# Fitting a nanobody to a kinesin light chain

An isoleucine sits in the middle of a helical patch on the kinesin light chain of Rotaria socialis, with other hydrophobic residues beside it and acidic ones around the edges. That patch is our site, and our binder is a nanobody. Every structure and every change in binding here comes from computer prediction, with nothing measured at the bench.

The target, which may be one domain of the protein: MGEYSKALEFQEKSLQIRQRILLTTHPDLAESYSSIGVIYNEMGEYSKALEFQEKSLEIRKKALPPTHPDLAESYNNIAVIYHNMKEYSKELTNYQRAVEIGKRSLPSNHPNIQQWENALESAKKNFK

The starting nanobody: QVQLVESGGGSVQPGGSLRLSCVVSGYTDGIYFMGWFRQVPGKGLEWVSGIRVRSGSAYYADSVKGRFTISQDNAKNTVYLQMNSLKPEDTAMYYCAALYVDPETGKYKVYWGKGTQVTVSS

Backbone model:
Amino acid sequence: MGEYSKALEFQEKSLQIRQRILLTTHPDLAESYSSIGVIYNEMGEYSKALEFQEKSLEIRKKALPPTHPDLAESYNNIAVIYHNMKEYSKELTNYQRAVEIGKRSLPSNHPNIQQWENALESAKKNFK
Amino acid sequence: QVQLVESGGGSVQPGGSLRLSCVVSGYTDGIYFMGWFRQVPGKGLEWVSGIRVRSGSAYYADSVKGRFTISQDNAKNTVYLQMNSLKPEDTAMYYCAALYVDPETGKYKVYWGKGTQVTVSS
């Protein structure tokens, strides 16, 4: 086997390893759990929705910096579930966390920041 | 508008195999995650398996791990669930679901198929 064939073999193995890491990384697992949580929330199965969103959040907390925007997304998703459960104090707390993290990690004109701020303001009105 | 059509359900003996298909049509560019859920009458939905559309990463509930395999064929807009070593406990209506993000509003939307029945009995 020539040196070119060995170089190609190394590149193919490297690609397989990267694909496996991508497929098994904690962030990908966290996003999959979050997607399951969103689906359960849309079905009105809020207890299961929270279970999967909390699984996602725990992975993200261990794998990501504390200011990572995926953490803000997790808190937003949890807040949405608490809103649907009429647990407005918990809704408010989670929206506050999402906005705080998002402002530290995203540009100020990011659409998610505005969306989360609007949700926080709405939650404050319901809490009054 | 996104539509999901499941097929491949049926009746098998314990230990048998079935392959479910979920064909996706419509505007699919915003679909990030697809999954299979099942429901026994009178019980809640149980998540079975999911796949991230972009990466192809596959995930499984503990109850089916090692027996079921989810896969996708992007050229056919189809997701498959290969179900091996089937048990009576796998008897349920199986639903395909797709998680979509609306590009205009940024809101999530879930699309469901009508389901396909799987029955495993002696």

Residues are numbered sequentially along each chain, without an antibody numbering scheme. Each mutant is made from, and compared with, the best design so far, which we call the parent.

## 1. Y59Q

Problem: The binder's Y59, in CDR2, rests on target D28, L29 and S32. Judge Y59Q: does predicted binding drop?

Solution: No, it climbs, and this mutant becomes the parent. Q59 touches only L29, while nearby binder S57 now meets D28. The slimmer side chain may let the loop settle differently, though the contacts alone don't explain the gain.

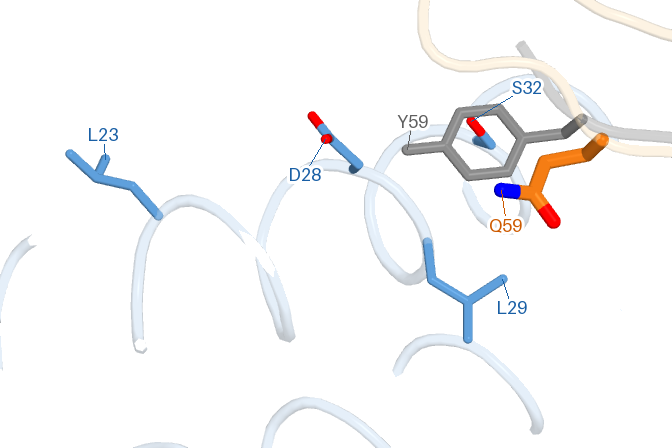
Y59Q beside target D28, L29 and S32, with the old side chain gray, the new one orange and the target's residues blue. Here and below, any dashes link polar atoms that lie close in one sampled model; only those that persist from model to model count as bonds in the text.

## 2. R52Y and S55D

Problem: Also in CDR2, R52 forms salt bridges with target D28 and E31, and S55 hydrogen-bonds to D28. How do R52Y and S55D together affect recognition?

Solution: Predicted recognition suffers badly, and no reliable binding arrangement emerges. Removing a positive charge and adding a negative one probably suits this acidic edge poorly, but we can't divide the blame between the mutations.

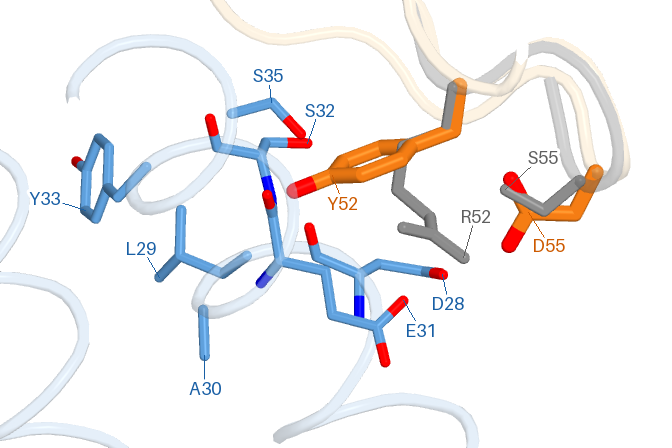
R52Y and S55D overlaid on the parent's pose, near target D28, E31 and S32.

## 3. L99G

Problem: L99, in the binder's CDR3, lies against target S35 and V38. Following L99G, how does the mutant compare with the parent?

Solution: It is predicted to bind far worse, and its position on the target is uncertain. Glycine has no side chain, so it likely leaves a gap over V38 and may loosen the loop too.

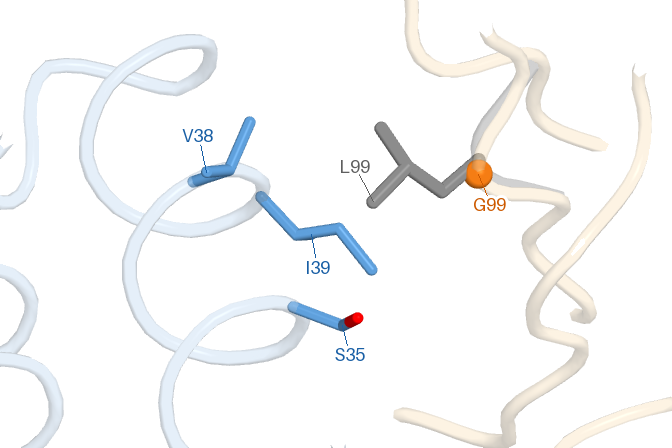
L99G overlaid on the parent's pose, with target S35, V38 and I39.

## 4. Q59R

Problem: The binder's Q59 touches target L29. Could you say whether Q59R is a favourable change?

Solution: No, the prediction is unfavourable. R59 still touches L29 but makes no salt bridge. Binder F37 gains target M43, while binder L45 loses its backbone hydrogen bond to target Y40 and binder W47 loses target F52. The long arginine may nudge the whole nanobody out of place.

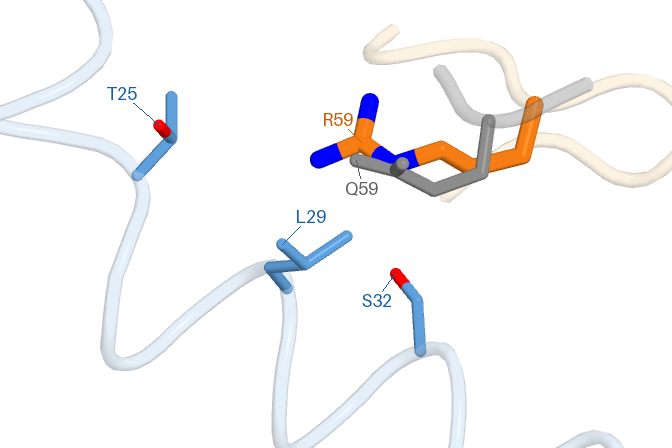
Q59R near target T25, L29 and S32.

## 5. F33Y and S57D

Problem: The binder's F33, in CDR1, nestles among target S32, S35, I36 and I39, and its S57 touches D28. What is the verdict on F33Y with S57D: tighter, looser or the same?

Solution: Much looser, by prediction, with no trustworthy pose. The new hydroxyl could crowd a snug spot, and the aspartate could repel target D28. Either or both may be responsible.

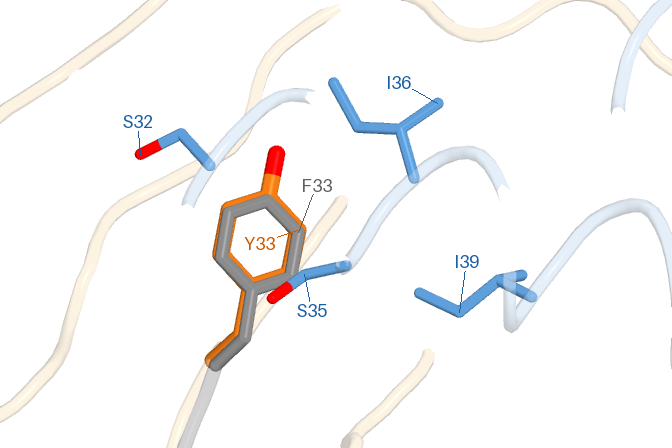
The F33Y mutation among target S32, S35, I36 and I39.

## 6. F33L

Problem: Now only the binder's F33 changes, where it meets target S32, S35, I36 and I39. Is F33L a help, a hindrance or neither?

Solution: A major hindrance to predicted binding, leaving the docking in doubt. Leucine is hydrophobic too, so greasiness alone seems insufficient. The broad, flat ring probably spans these residues in a way leucine cannot.

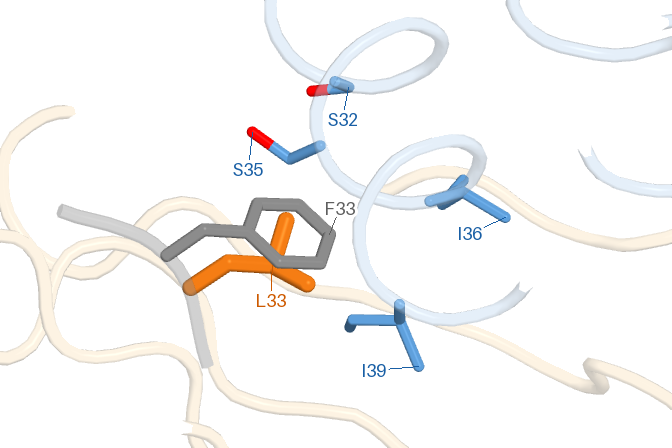
F33L with target S32, S35, I36 and I39.

## 7. F33V and L99I

Problem: Binder F33 and L99 both touch target S35, with F33 also covering S32, I36 and I39, and L99 reaching V38. Judge F33V with L99I: does predicted binding drop?

Solution: Yes, steeply, and the mutant finds no convincing placement. Valine is much smaller than the ring, and isoleucine branches closer to the backbone than leucine. Both could spoil the fit, so we can't judge L99I by itself.

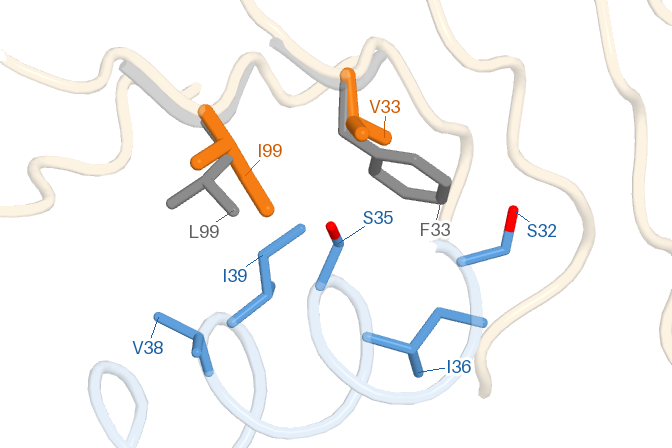
F33V and L99I overlaid on the parent's pose, with target S32, S35, I36, V38 and I39.

## 8. V110F

Problem: V110, in the binder's CDR3, sits against target I39 and E42. What does V110F do to recognition?

Solution: Recognition is predicted to suffer severely, with no dependable model of the complex. There is probably too little room for a phenyl ring so close to the target helix.

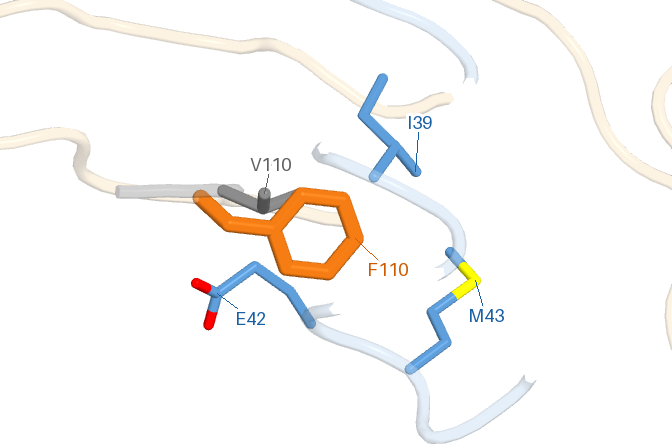
V110F beside target I39, E42 and M43.

## 9. S57Y

Problem: The binder's small S57 touches target D28. Following S57Y, how does binding compare with the parent's?

Solution: The mutant is predicted to bind worse. Y57 keeps D28 and adds target L29, so the contacts offer no clear explanation. Perhaps the bulky ring sits awkwardly in this part of CDR2.

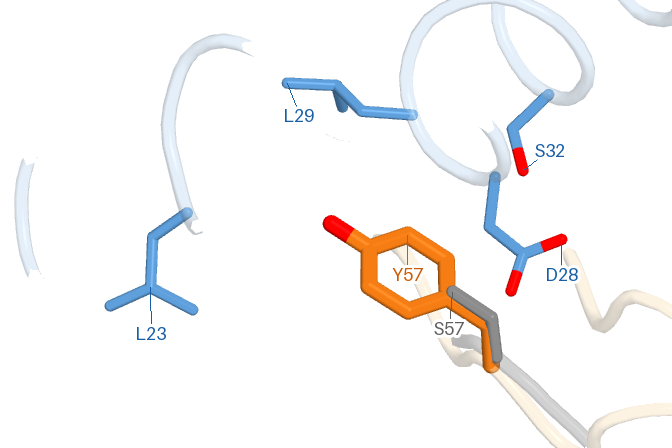
S57Y near target D28, L29 and S32.

## 10. V110A

Problem: We return to the binder's V110, against target I39 and E42. Would you call V110A a favourable change?

Solution: Yes, it is computed to be favourable, and we have a new parent. A110 keeps both contacts. Binder A97 now reaches target I39, binder L45 leans on Y40, and binder Y108 hydrogen-bonds to E73. In exchange, binder W112 leaves I39 and L45 loses its backbone hydrogen bond to target K48. Together with V110F, this suggests a tight space where a smaller side chain lets the surfaces sit better.

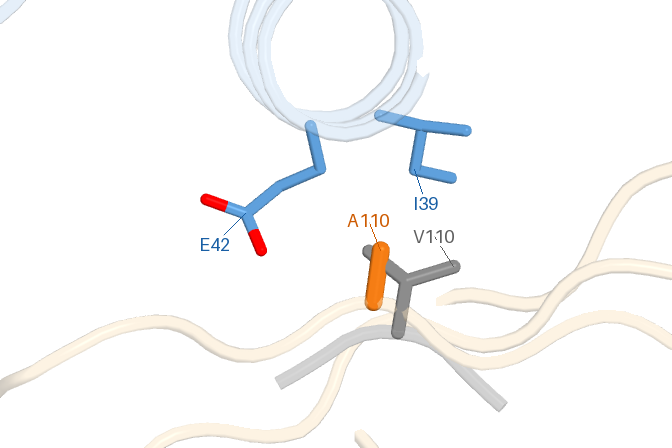
V110A with target I39 and E42.

## 11. F33L and R52Y

Problem: The binder's F33 covers target S32, S35, I36 and I39, while its R52 touches D28 and forms a salt bridge with E31. Give a verdict on F33L with R52Y: tighter, looser or the same?

Solution: Far looser in the prediction, which settles on no credible pose. F33L was very damaging alone in an earlier parent and could account for this, so the effect of R52Y remains unknown.

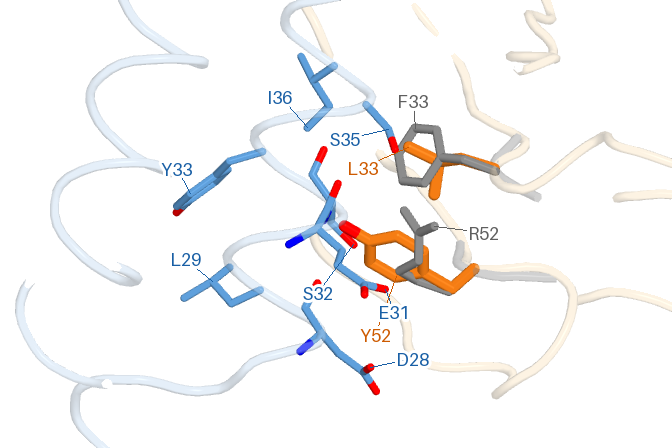
F33L and R52Y overlaid on the parent's pose, with target D28, E31, S32, S35 and I36.

## 12. R52L and Y108K

Problem: Binder R52 touches target D28 and pairs with E31. In CDR3, binder Y108 rests on target V38 and hydrogen-bonds to E73. Are R52L and Y108K a help, a hindrance or neither?

Solution: A help to predicted binding, and both are carried forward in the new parent. L52 still lies against D28 and E31 without a salt bridge, while K108 gives up V38 and forms a salt bridge with E73. Binder Y32 now touches and hydrogen-bonds to E31, and the backbone of binder A110 hydrogen-bonds to E42. These new polar links may outweigh the lost one, but neither mutation can take the credit alone.

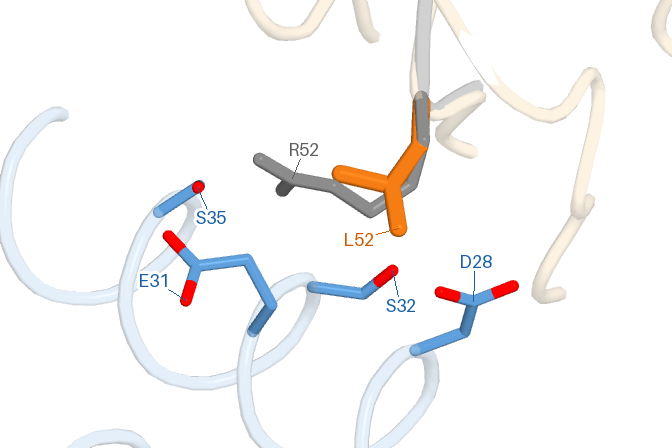
The R52L mutation beside target D28, E31, S32 and S35.

## 13. Q59Y

Problem: The binder's Q59 still touches only target L29. Judge Q59Y, which restores the original residue: does predicted binding drop?

Solution: No, it holds about steady, and the parent keeps Q59. Y59 covers target D28, L29 and S32 again and hydrogen-bonds to the backbone of L29, with no net benefit. Glutamine's earlier advantage apparently depended on the rest of the binder.

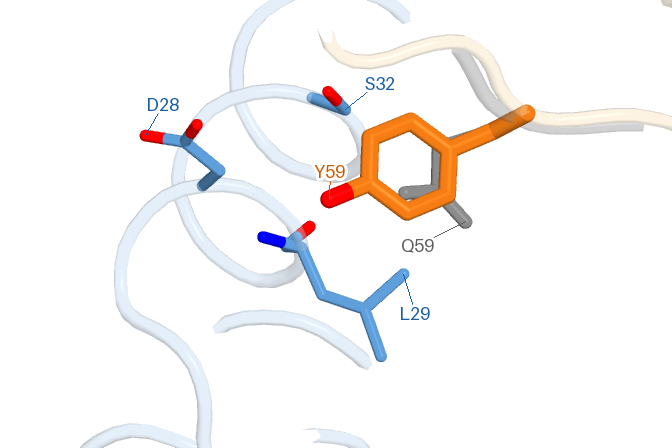
Q59Y with target D28, L29 and S32.

## 14. F33Y

Problem: The binder's F33 remains among target S32, S35, I36 and I39. How does F33Y on its own affect recognition?

Solution: Predicted recognition suffers. Y33 holds on to S32, S35 and I39 but loses I36, suggesting that the hydroxyl displaces the ring. The decline is milder than with F33Y and S57D together, although the parent has changed since then.

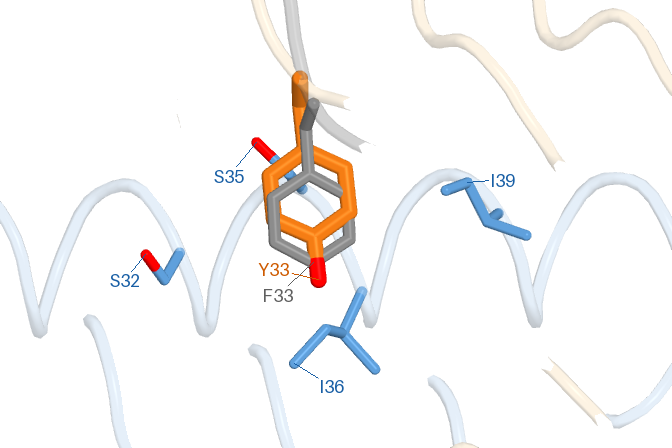
F33Y among target S32, S35, I36 and I39.

## 15. V101R

Problem: V101, in the binder's CDR3, has no lasting contact with the target. Following V101R, how does the mutant compare with the parent?

Solution: It is predicted to bind comparably, so V101 stays. R101 forms a salt bridge with target E31, but binder Y32 loses its hydrogen bond and packing there. The glutamate seems simply to trade one partner for another.

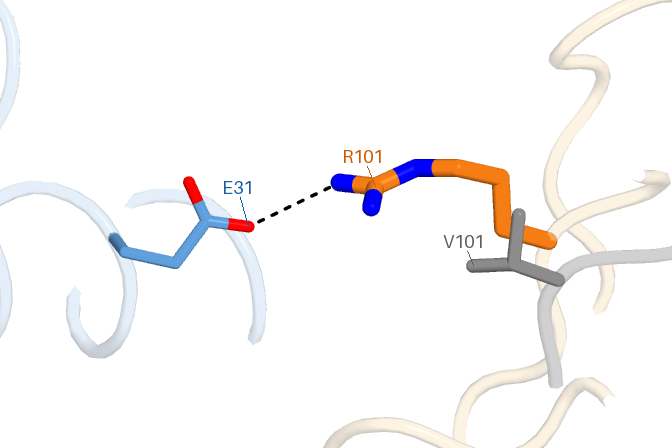
V101R and target E31.

## 16. F33P

Problem: The ring of binder F33 lies across target S32, S35, I36 and I39. Could you say whether F33P is a favourable change?

Solution: No, it is predicted to be strongly unfavourable. P33 touches only S35, and binder F37 also loses target I36. Proline's small ring probably cannot fill the space, and its rigid backbone may distort CDR1.

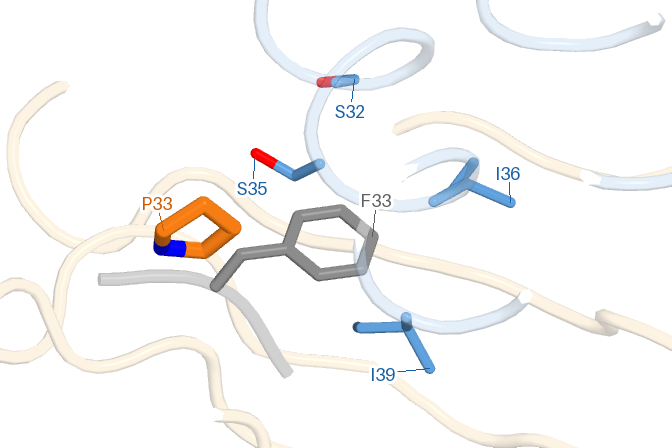
F33P with target S32, S35, I36 and I39.

## What this target wants

The best design is mutant 12, which carries R52L, Y59Q, Y108K and V110A. It is predicted to bind far better than the starting nanobody, with a confidently modelled interface.

Its sequence: QVQLVESGGGSVQPGGSLRLSCVVSGYTDGIYFMGWFRQVPGKGLEWVSGILVRSGSAQYADSVKGRFTISQDNAKNTVYLQMNSLKPEDTAMYYCAALYVDPETGKKKAYWGKGTQVTVSS

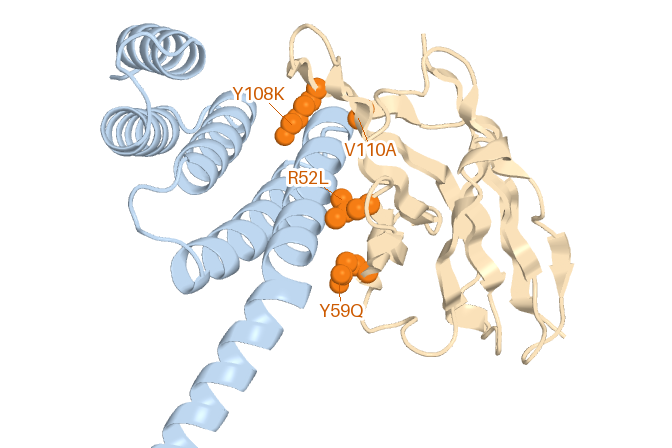
The final complex, with the target pale blue, the binder pale orange and the side chains that differ from the start as orange spheres.

The predictions favor a closely fitted hydrophobic centre around target I39. They prefer phenylalanine at binder position 33, spanning target S32, S35, I36 and I39, and leucine at 99, over S35, V38 and I39. At 110 they favor a small side chain such as alanine. The binder's framework residues F37, L45, W47 and W112 together cover target I36, I39, Y40, M43 and F52, though none was mutated.

Around the acidic rim, the favored design pairs binder K108 with target E73, Y32 with E31 and S55 with D28. Its L52 lies against D28 and E31, so a positive charge is not required there, at least alongside K108. Serine is preferred to tyrosine at binder position 57, while glutamine and tyrosine serve about equally at 59 in the final design.

The predictions argue against replacing the binder's F33, or placing glycine at 99, a large ring at 110 or arginine at 59. Aspartates near target D28 look risky, though they appeared only in double mutants. An extra contact or salt bridge is not enough by itself: here the models appear to reward a side chain that fits without displacing its neighbours.